The target is an Immunity protein 63 domain-containing protein from Bacteroidota, or possibly one domain of it.

Target sequence: MSQDLLLRGDYDPIFEPYPIKVPDIQSGDTYYFSTESGLHYQVRFGKKRDNYLGNIINFSVLNEEFEDEYSETNRGEIFRIISTIIEIIRIYHEHHVHSDTYEFTGEFKETRDTQTASIRSRLYYRYAIRYLNEGWEPLLEGNKVIIRKLKS

Starting minibinder: PEFELSEEDKAEIRRVMAEARAEGKDPFRRALEAMLRKAASDPAYEGLSPGELLEVMLEMFDVVEEYFDQQ

Here is the predicted structure of the unmutated complex.
Amino acid sequence: MSQDLLLRGDYDPIFEPYPIKVPDIQSGDTYYFSTESGLHYQVRFGKKRDNYLGNIINFSVLNEEFEDEYSETNRGEIFRIISTIIEIIRIYHEHHVHSDTYEFTGEFKETRDTQTASIRSRLYYRYAIRYLNEGWEPLLEGNKVIIRKLKS
Amino acid sequence: PEFELSEEDKAEIRRVMAEARAEGKDPFRRALEAMLRKAASDPAYEGLSPGELLEVMLEMFDVVEEYFDQQ
């Protein structure tokens, strides 16, 4: 029962998540939010082909000029964006309680800046270590963060 | 990288965490808030790209983790 919870009971997002647009149906797989700086995010969950209980999470910035993320208007929002993504994953898991894996990278869309993607993955990993429920194990393999449910 | 967290900023982060702990508040939260305030208003951080800011945040995580390891 409590082992199904993704996040610890003492989880603190630190920065308030942005309002999240959830799917119209509970089993939906696509979430949206917008930042104060005008970025429009899509977070989409897909099932792994060889593991029905495993999920791949894809992040996209829908704006045509994604490179605007380097603008100063985006700088103060990085942790609110992370907090919002974490909240989306928590909501998704509430409706997909048998999921045993979540995998993602720090890449948004087709990016040429692998250093930035690696940095985002390391930040997500640091948050996961701090806030995941003890029944889950975070792993970092290159740029890929893997959150896997422990069997015992 | 040329945008490393200075020894003065590391000392400030440690002080902020120690003060938060003495007040019964979350040292990690306070460290992140202090960093964001510095990024927003400190001339030393003017002109950092989002990637450069993220790199500094990772260095901050190192300082924070060292603090908790020593407690």

The structures and binding effects described here may be plausible, but all are computed and none is measured.

## Trial 1: Positions 46 and 58

E46Q/L58P brings a large predicted loss against the starting design, our first incumbent. The binder's Leu58, in helix 3, originally rests against the target's Ile119, Arg122 and Leu123, while its loop residue Glu46 only grazes the target's Arg75. The variant cannot be placed on the target with confidence. Proline lacks the backbone NH that a helix relies on, so a disturbed helix 3 is the likeliest explanation.

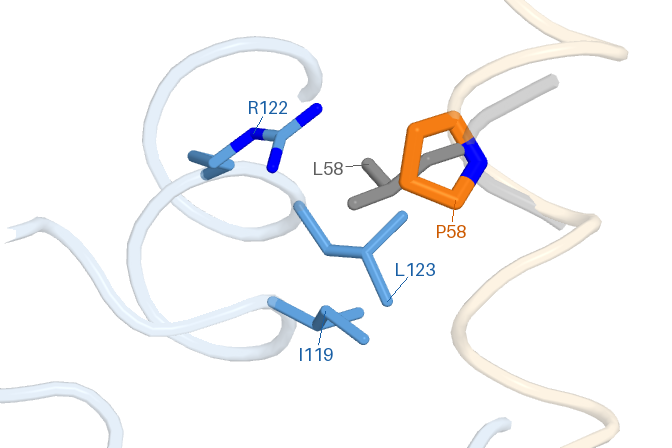
L58P beside the target's Ile119, Arg122 and Leu123, with the old side chain in gray, the new one in orange and target residues in blue. The close-ups each come from a single predicted structure, whose polar contacts are dashed; the description keeps to bonds found in a majority of the models.

## Trial 2: Positions 55 and 57

E55F/M57E comes out behind in the prediction, again without a reliable bound structure. Both changes fall in helix 3. In the incumbent, Met57 lies against the target's Phe79, and Glu55 merely brushes the target's Gln115 and Ile119. Pressing a carboxylate against an aromatic ring means stripping away water with little in return, so M57E is the more natural suspect.

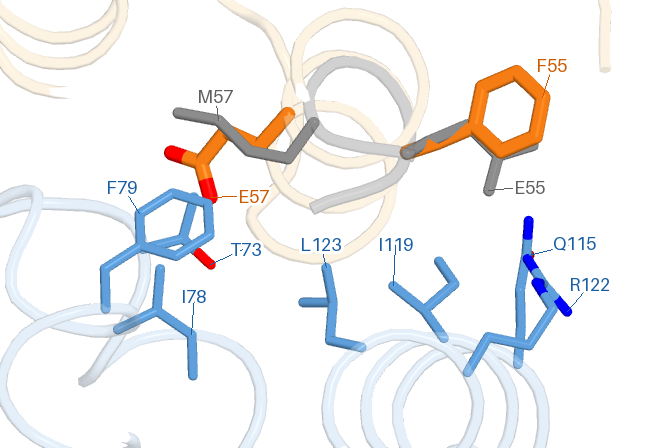
M57E and E55F, with target residues including Ile78, Phe79, Gln115 and Ile119.

## Trial 3: Positions 33 and 57

E33I/M57D is predicted to be damaging, and its placement is also uncertain. The binder's Glu33, in helix 2, has no lasting contact to give up, whereas Met57 again takes on a negative charge where it used to meet the target's Phe79. Similar results with different accompanying changes suggest that position 57 should stay nonpolar.

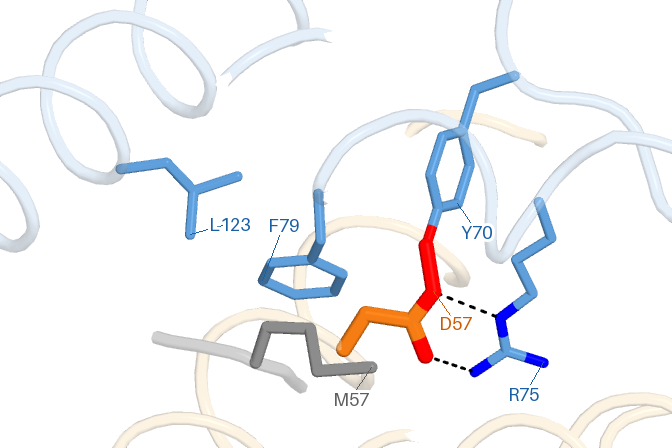
M57D near the target's Tyr70, Arg75, Phe79 and Leu123.

## Trial 4: Positions 32, 50 and 53

With L32F/P50D/L53W, predicted affinity increases sharply, and this design becomes the incumbent. In helix 2, Leu32 touches the target's Ile14 and Phe15; Phe32 keeps both and extends to Phe79 and Tyr127. In helix 3, Leu53 makes no consistent contact, but Trp53 lies against the target's Arg75 and hydrogen-bonds to its backbone. Asp50 gives up the contacts Pro50 has with the target's Glu69 and Tyr70.

The binder also settles into a different position. Its Leu36 and the backbone of Leu48 now engage the target's Arg75, its Arg29 hydrogen-bonds to the backbone of the target's Pro13, and its Leu58 leaves the target's Ile119. The larger aromatic side chains plausibly fill space that the leucines leave open, though the credit belongs to the combination.

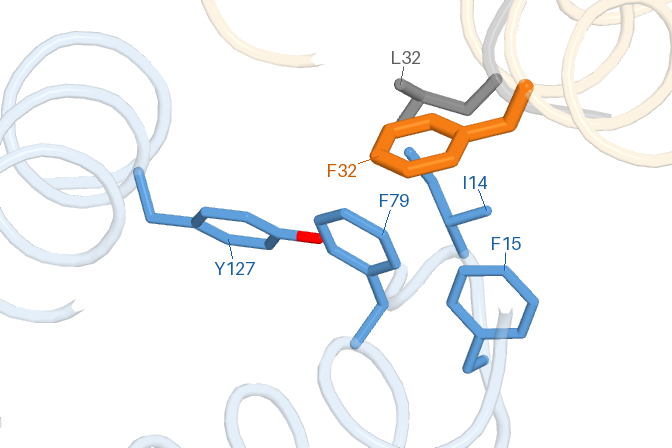
L32F among the target's Ile14, Phe15, Phe79 and Tyr127.

## Trial 5: Positions 53 and 65

W53F/E65D is inferior by the score. The binder's Phe53 still touches the target's Arg75, but without tryptophan's ring NH it cannot donate the hydrogen bond to that residue's backbone. The binder's Leu36 loses Arg75 as well. Further along helix 3, Asp65 preserves Glu65's salt bridge to the target's Arg126, so the weaker hold on the Arg75 loop looks like the main cost.

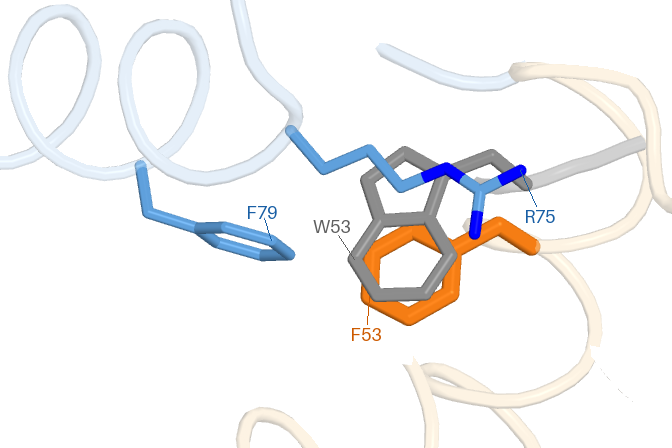
W53F beside the target's Arg75 and Phe79.

## Trial 6: Positions 28 and 65

F28L/E65D comes out ahead in the prediction and takes over as the incumbent. Leu28, in helix 2, meets the target's Ile14 and Arg130 just as Phe28 does, and Asp65 keeps the salt bridge to the target's Arg126. These unchanged contacts do not explain the gain. Since E65D appears both here and in trial 5, however, the comparison strengthens the suspicion that W53F is what hurts there.

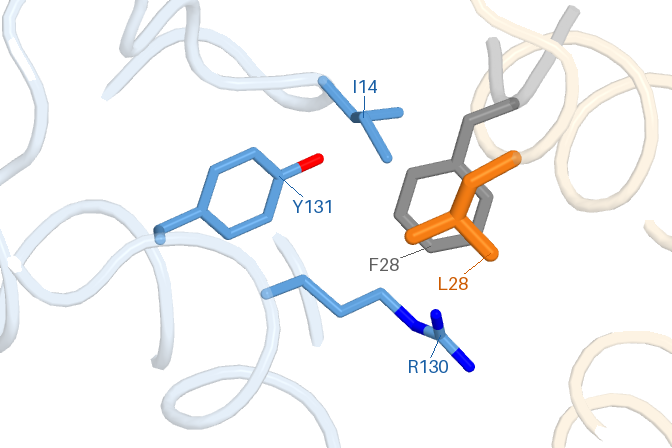
F28L near the target's Ile14, Arg130 and Tyr131.

## Trial 7: Positions 29, 53 and 65

Predicted affinity decreases steeply with R29K/W53L/D65E. The binder's Arg29, in helix 2, forms a salt bridge with the target's Asp12 and hydrogen-bonds to the backbone of Pro13 and Ile14. Lysine, with fewer hydrogen-bond donors, keeps the bridge and the Pro13 bond but drops the bond to Ile14.

Leu53 still touches the target's Arg75 and Phe79 but cannot hydrogen-bond as tryptophan does, and the binder's Leu36 and Ala39 come away from Arg75. Glu65 retains its bridge to the target's Arg126. Loosening the hold on two target loops at once probably outweighs the new contacts that appear elsewhere.

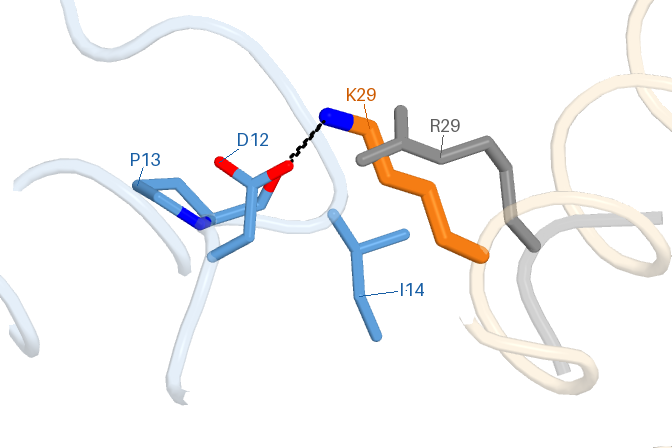
R29K beside the target's Asp12, Pro13 and Ile14.

## Trial 8: Positions 32 and 61

F32T/F61L yields a predicted loss. The binder's Thr32 keeps the target's Phe15 and Phe79 and adds a hydrogen bond to Tyr127, but it no longer reaches Ile14, which the binder's Leu28 also loses. In helix 3, replacing Phe61 with leucine trades the target's Leu123 for Tyr127 while retaining Arg126. Both changes shrink side chains facing a largely hydrophobic surface, and the new hydrogen bond apparently does not compensate.

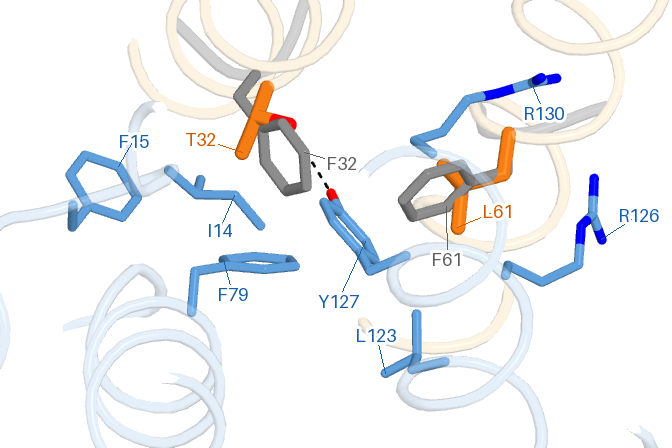
F32T and F61L, with target residues including Ile14, Phe15, Phe79, Leu123, Arg126 and Tyr127.

## Trial 9: Positions 29 and 65

R29A/D65S is predicted to be severely damaging. The binder's Ala29 still touches the target's Ile14, but the salt bridge to Asp12 and the hydrogen bonds to that loop's backbone are gone. Ser65 loses the bridge to the target's Arg126 and only skims Arg130. The binder moves, and its Leu28, Phe32 and Leu36 each shed a contact. The charge pairs may therefore help keep the hydrophobic side chains aligned with their partners.

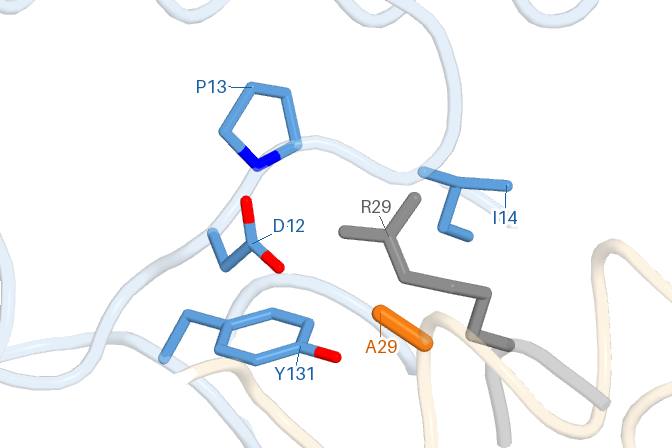
R29A near the target's Asp12, Pro13, Ile14 and Tyr131.

## Trial 10: Positions 32 and 46

F32M/E46K falls behind the incumbent in the prediction. The binder's Met32 reaches all of phenylalanine's partners on the target, Ile14, Phe15 and Phe79, plus Tyr127. Lys46, like Glu46, hardly meets the target's Arg75, but the backbone of neighboring Tyr45 loses its hydrogen bond to that arginine. A flexible methionine may fit the aromatic patch less well than a rigid ring, or the new positive charge may sit poorly near Arg75. This trial cannot separate the two.

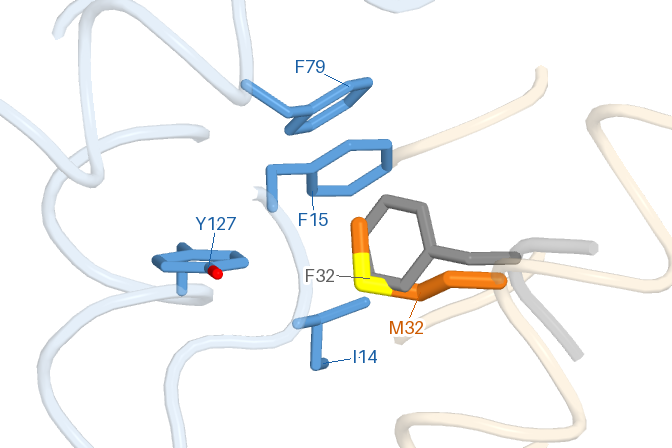
F32M among the target's Ile14, Phe15, Phe79 and Tyr127.

## Trial 11: Positions 48, 50 and 58

L48A/D50T/L58W is inferior to the incumbent by the score. The binder's loop residue 48 hydrogen-bonds to the target's Arg75 through its backbone, so alanine keeps that bond. Position 50 stays marginal with either side chain. Trp58 retains leucine's contacts with the target's Arg122 and Leu123 and adds Arg126, but the binder's Glu55 loses its salt bridge to Arg122. The bulky ring may be crowding out that pairing, a reminder that extra contact need not mean a better fit.

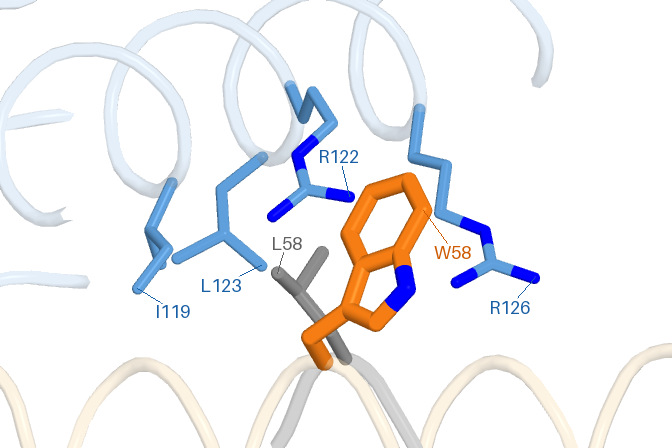
L58W beside the target's Ile119, Arg122, Leu123 and Arg126.

## Trial 12: Positions 26 and 54

D26S/L54I is predicted to be advantageous, making it the new incumbent. The binder's loop residue 26 is peripheral before and after, but serine removes a negative charge from the neighborhood of the target's Asp12, which may ease repulsion. In helix 3, Ile54 keeps leucine's contacts with the target's Ile119 and Leu123 while letting go of Ile78.

Elsewhere, the binder's Leu28 and Phe68 pick up the target's Tyr131 and Arg130, respectively, and its Arg29 loses the hydrogen bond to the target's Pro13. These mixed changes point to no single cause.

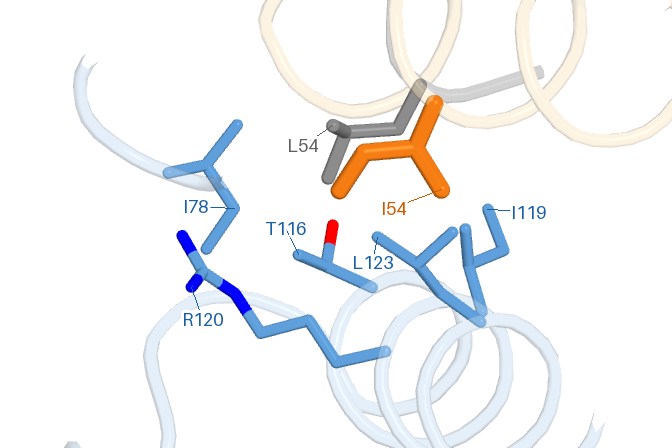
L54I, with target residues including Ile78, Ile119, Arg120 and Leu123.

## Trial 13: Positions 32, 36 and 65

F32L/L36A/D65Y produces a heavy predicted loss, with no dependable model of the complex. In the incumbent, Phe32 spans the target's Ile14, Phe15, Phe79 and Tyr127, Leu36 touches the target's Phe15 and Arg75, and Asp65 pairs with the target's Arg126 and Arg130. Trimming the hydrophobic face of helix 2 while removing an acid from helix 3 probably weakens the attachment of both helices.

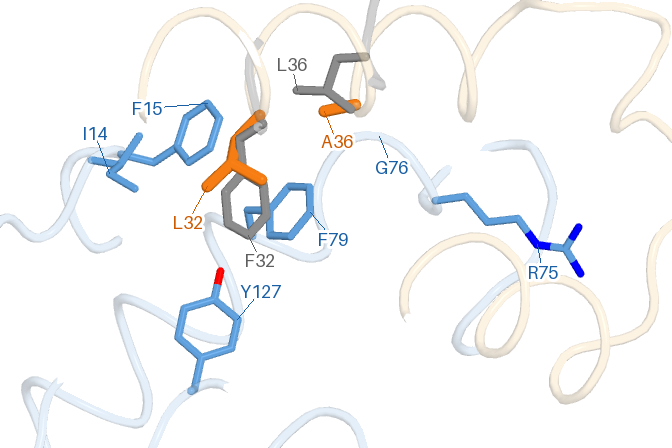
F32L and L36A, with target residues including Ile14, Phe15, Arg75, Phe79 and Tyr127.

## Trial 14: Positions 30, 50 and 68

R30S/D50E/F68E delivers a predicted gain and is carried forward as the incumbent. The binder's Asp50 only grazes the target's Arg75, but the longer Glu50 forms a salt bridge with Arg120. At the other end of helix 3, Glu68 replaces Phe68's packing against the target's Arg130 with a salt bridge. Position 30, in helix 2, has no regular partner either way.

The binder's Leu28 and Phe32 lose the target's Tyr131 and Tyr127, respectively, but the new charge pairs plausibly outweigh this. All three changes also make the binder more negative, which should suit this arginine-rich surface.

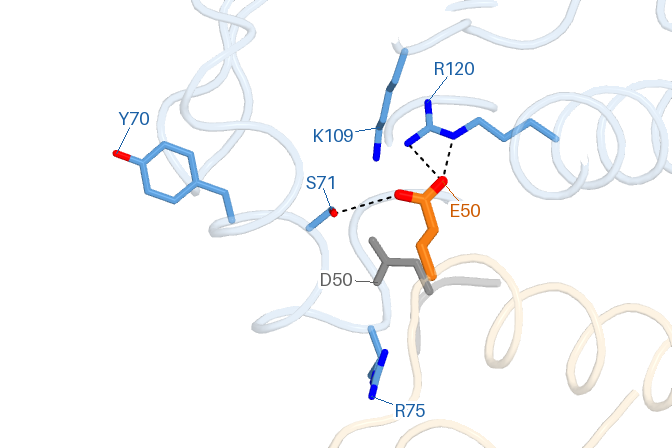
D50E, with target residues including Tyr70, Arg75, Lys109 and Arg120.

## Trial 15: Positions 45 and 62

Y45D/D62E comes out far behind in the prediction. In helix 3, Glu62 maintains Asp62's salt bridge to the target's Arg126. The loop change looks more disruptive: Tyr45 hydrogen-bonds to the target's Arg75 through its backbone, whereas Asp45 has no persistent contact. The binder's Leu36 also loses Arg75, its Trp53 loses the hydrogen bond there, and its Phe32 leaves the target's Phe79. The tyrosine side chain may support the loop's shape, in which case an extra acid is no substitute, even near an arginine.

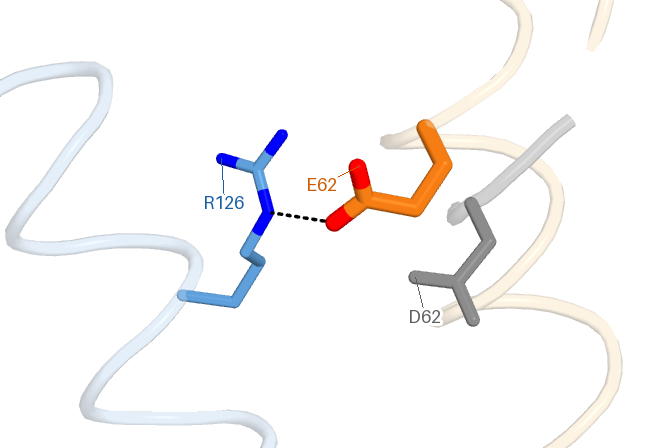
D62E beside the target's Arg126.

## Trial 16: Positions 26, 28 and 29

With S26R/L28Q/R29D, predicted affinity decreases greatly. The binder's Arg26 takes over the salt bridge to the target's Asp12 and hydrogen-bonds to the backbone of Pro13. Asp29, however, loses arginine's bridge and its hydrogen bond to the target's Ile14, and it brings a like charge toward Asp12. Polar Gln28 only brushes the target's Ile14 and Arg130, where leucine sits firmly. Supplying the salt bridge from another position seems insufficient when helix 2 loses its hold on Ile14.

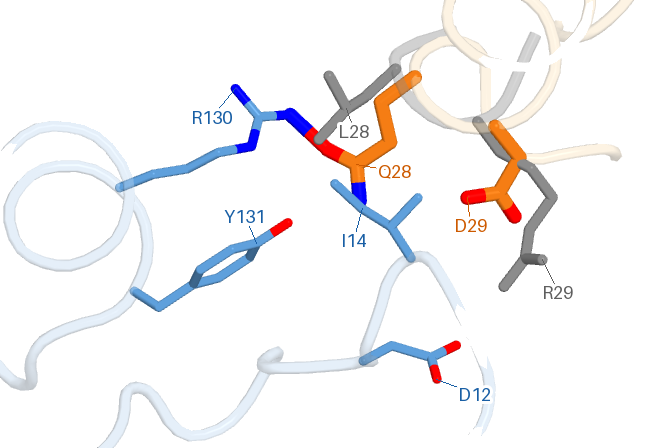
L28Q and R29D near the target's Asp12, Ile14, Arg130 and Tyr131.

## Trial 17: Positions 39, 48 and 54

A39Y/L48D/I54W is markedly inferior by the score. The binder's small Ala39, in helix 2, fits against the target's Arg75, while Tyr39 makes only a glancing contact. Asp48 loses the backbone hydrogen bond that Leu48 makes to the same arginine. Trp54 keeps the target's Ile119 but leaves Leu123 for Tyr70, Ile78 and Phe79.

The binder also loses Leu36's contact with Arg75, Trp53's hydrogen bond there and Glu55's bridge to the target's Arg122. The added bulk probably pries apart a region that is already closely fitted.

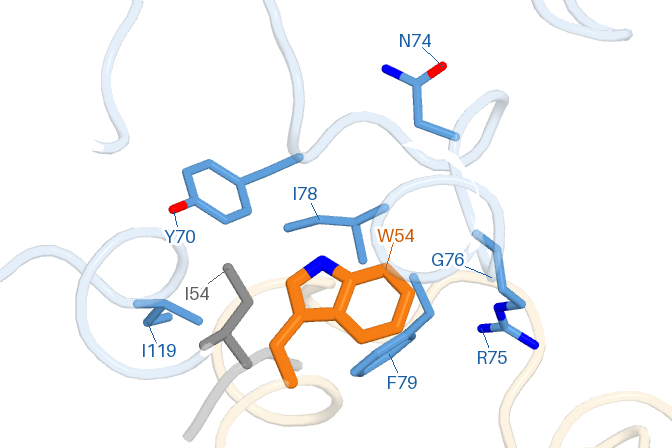
I54W, with target residues including Tyr70, Arg75, Ile78, Phe79 and Ile119.

## What the target wants

The best design is the incumbent from trial 14. It carries D26S/F28L/R30S/L32F/P50E/L53W/L54I/E65D/F68E, is far superior to the start by the score, and has a confidently predicted interface.

Final sequence: PEFELSEEDKAEIRRVMAEARAEGKSPLRSAFEAMLRKAASDPAYEGLSEGEWIEVMLEMFDVVDEYEDQQ

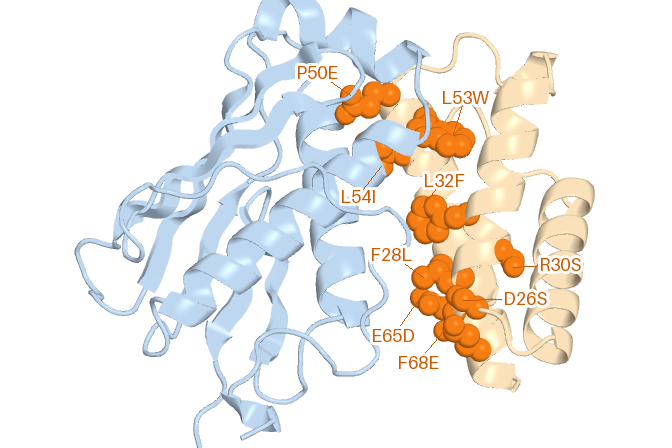
The whole final complex, with the target in pale blue, the binder in pale orange and side chains that differ from the start as orange spheres.

The predictions favor a hydrophobic center on helices 2 and 3, though every preference here is inferred from combined changes. The binder's Phe32 spans the target's Ile14, Phe15 and Phe79, supported by Leu28, Leu36 and Met57. Its Ile54, Leu58 and Phe61 cover the target helix from Ile119 to Tyr127. Positions 32 and 61 appear to suit aromatic rings, while 54 and 58 suit medium-sized aliphatic side chains.

Two target loops call for specific partners. The Asp12 loop favors arginine at binder position 29, which supplies both charge and hydrogen bonds. The target's Arg75 favors a surround of Leu36, a small Ala39, the backbone of Tyr45 and Leu48, and Trp53 with its ring NH. Along helix 3, the predictions favor acids: the binder's Glu50 pairs with the target's Arg120, Glu55 with Arg122, Asp62 and Asp65 with Arg126, and Asp65 and Glu68 with Arg130.

The predictions argue against proline in the middle of helix 3, acids at 45, 48 or 57, added bulk at 39, 54 or 58, and a smaller side chain at 32. They also discourage replacing Arg29 or Trp53, or removing the negative charge at 65.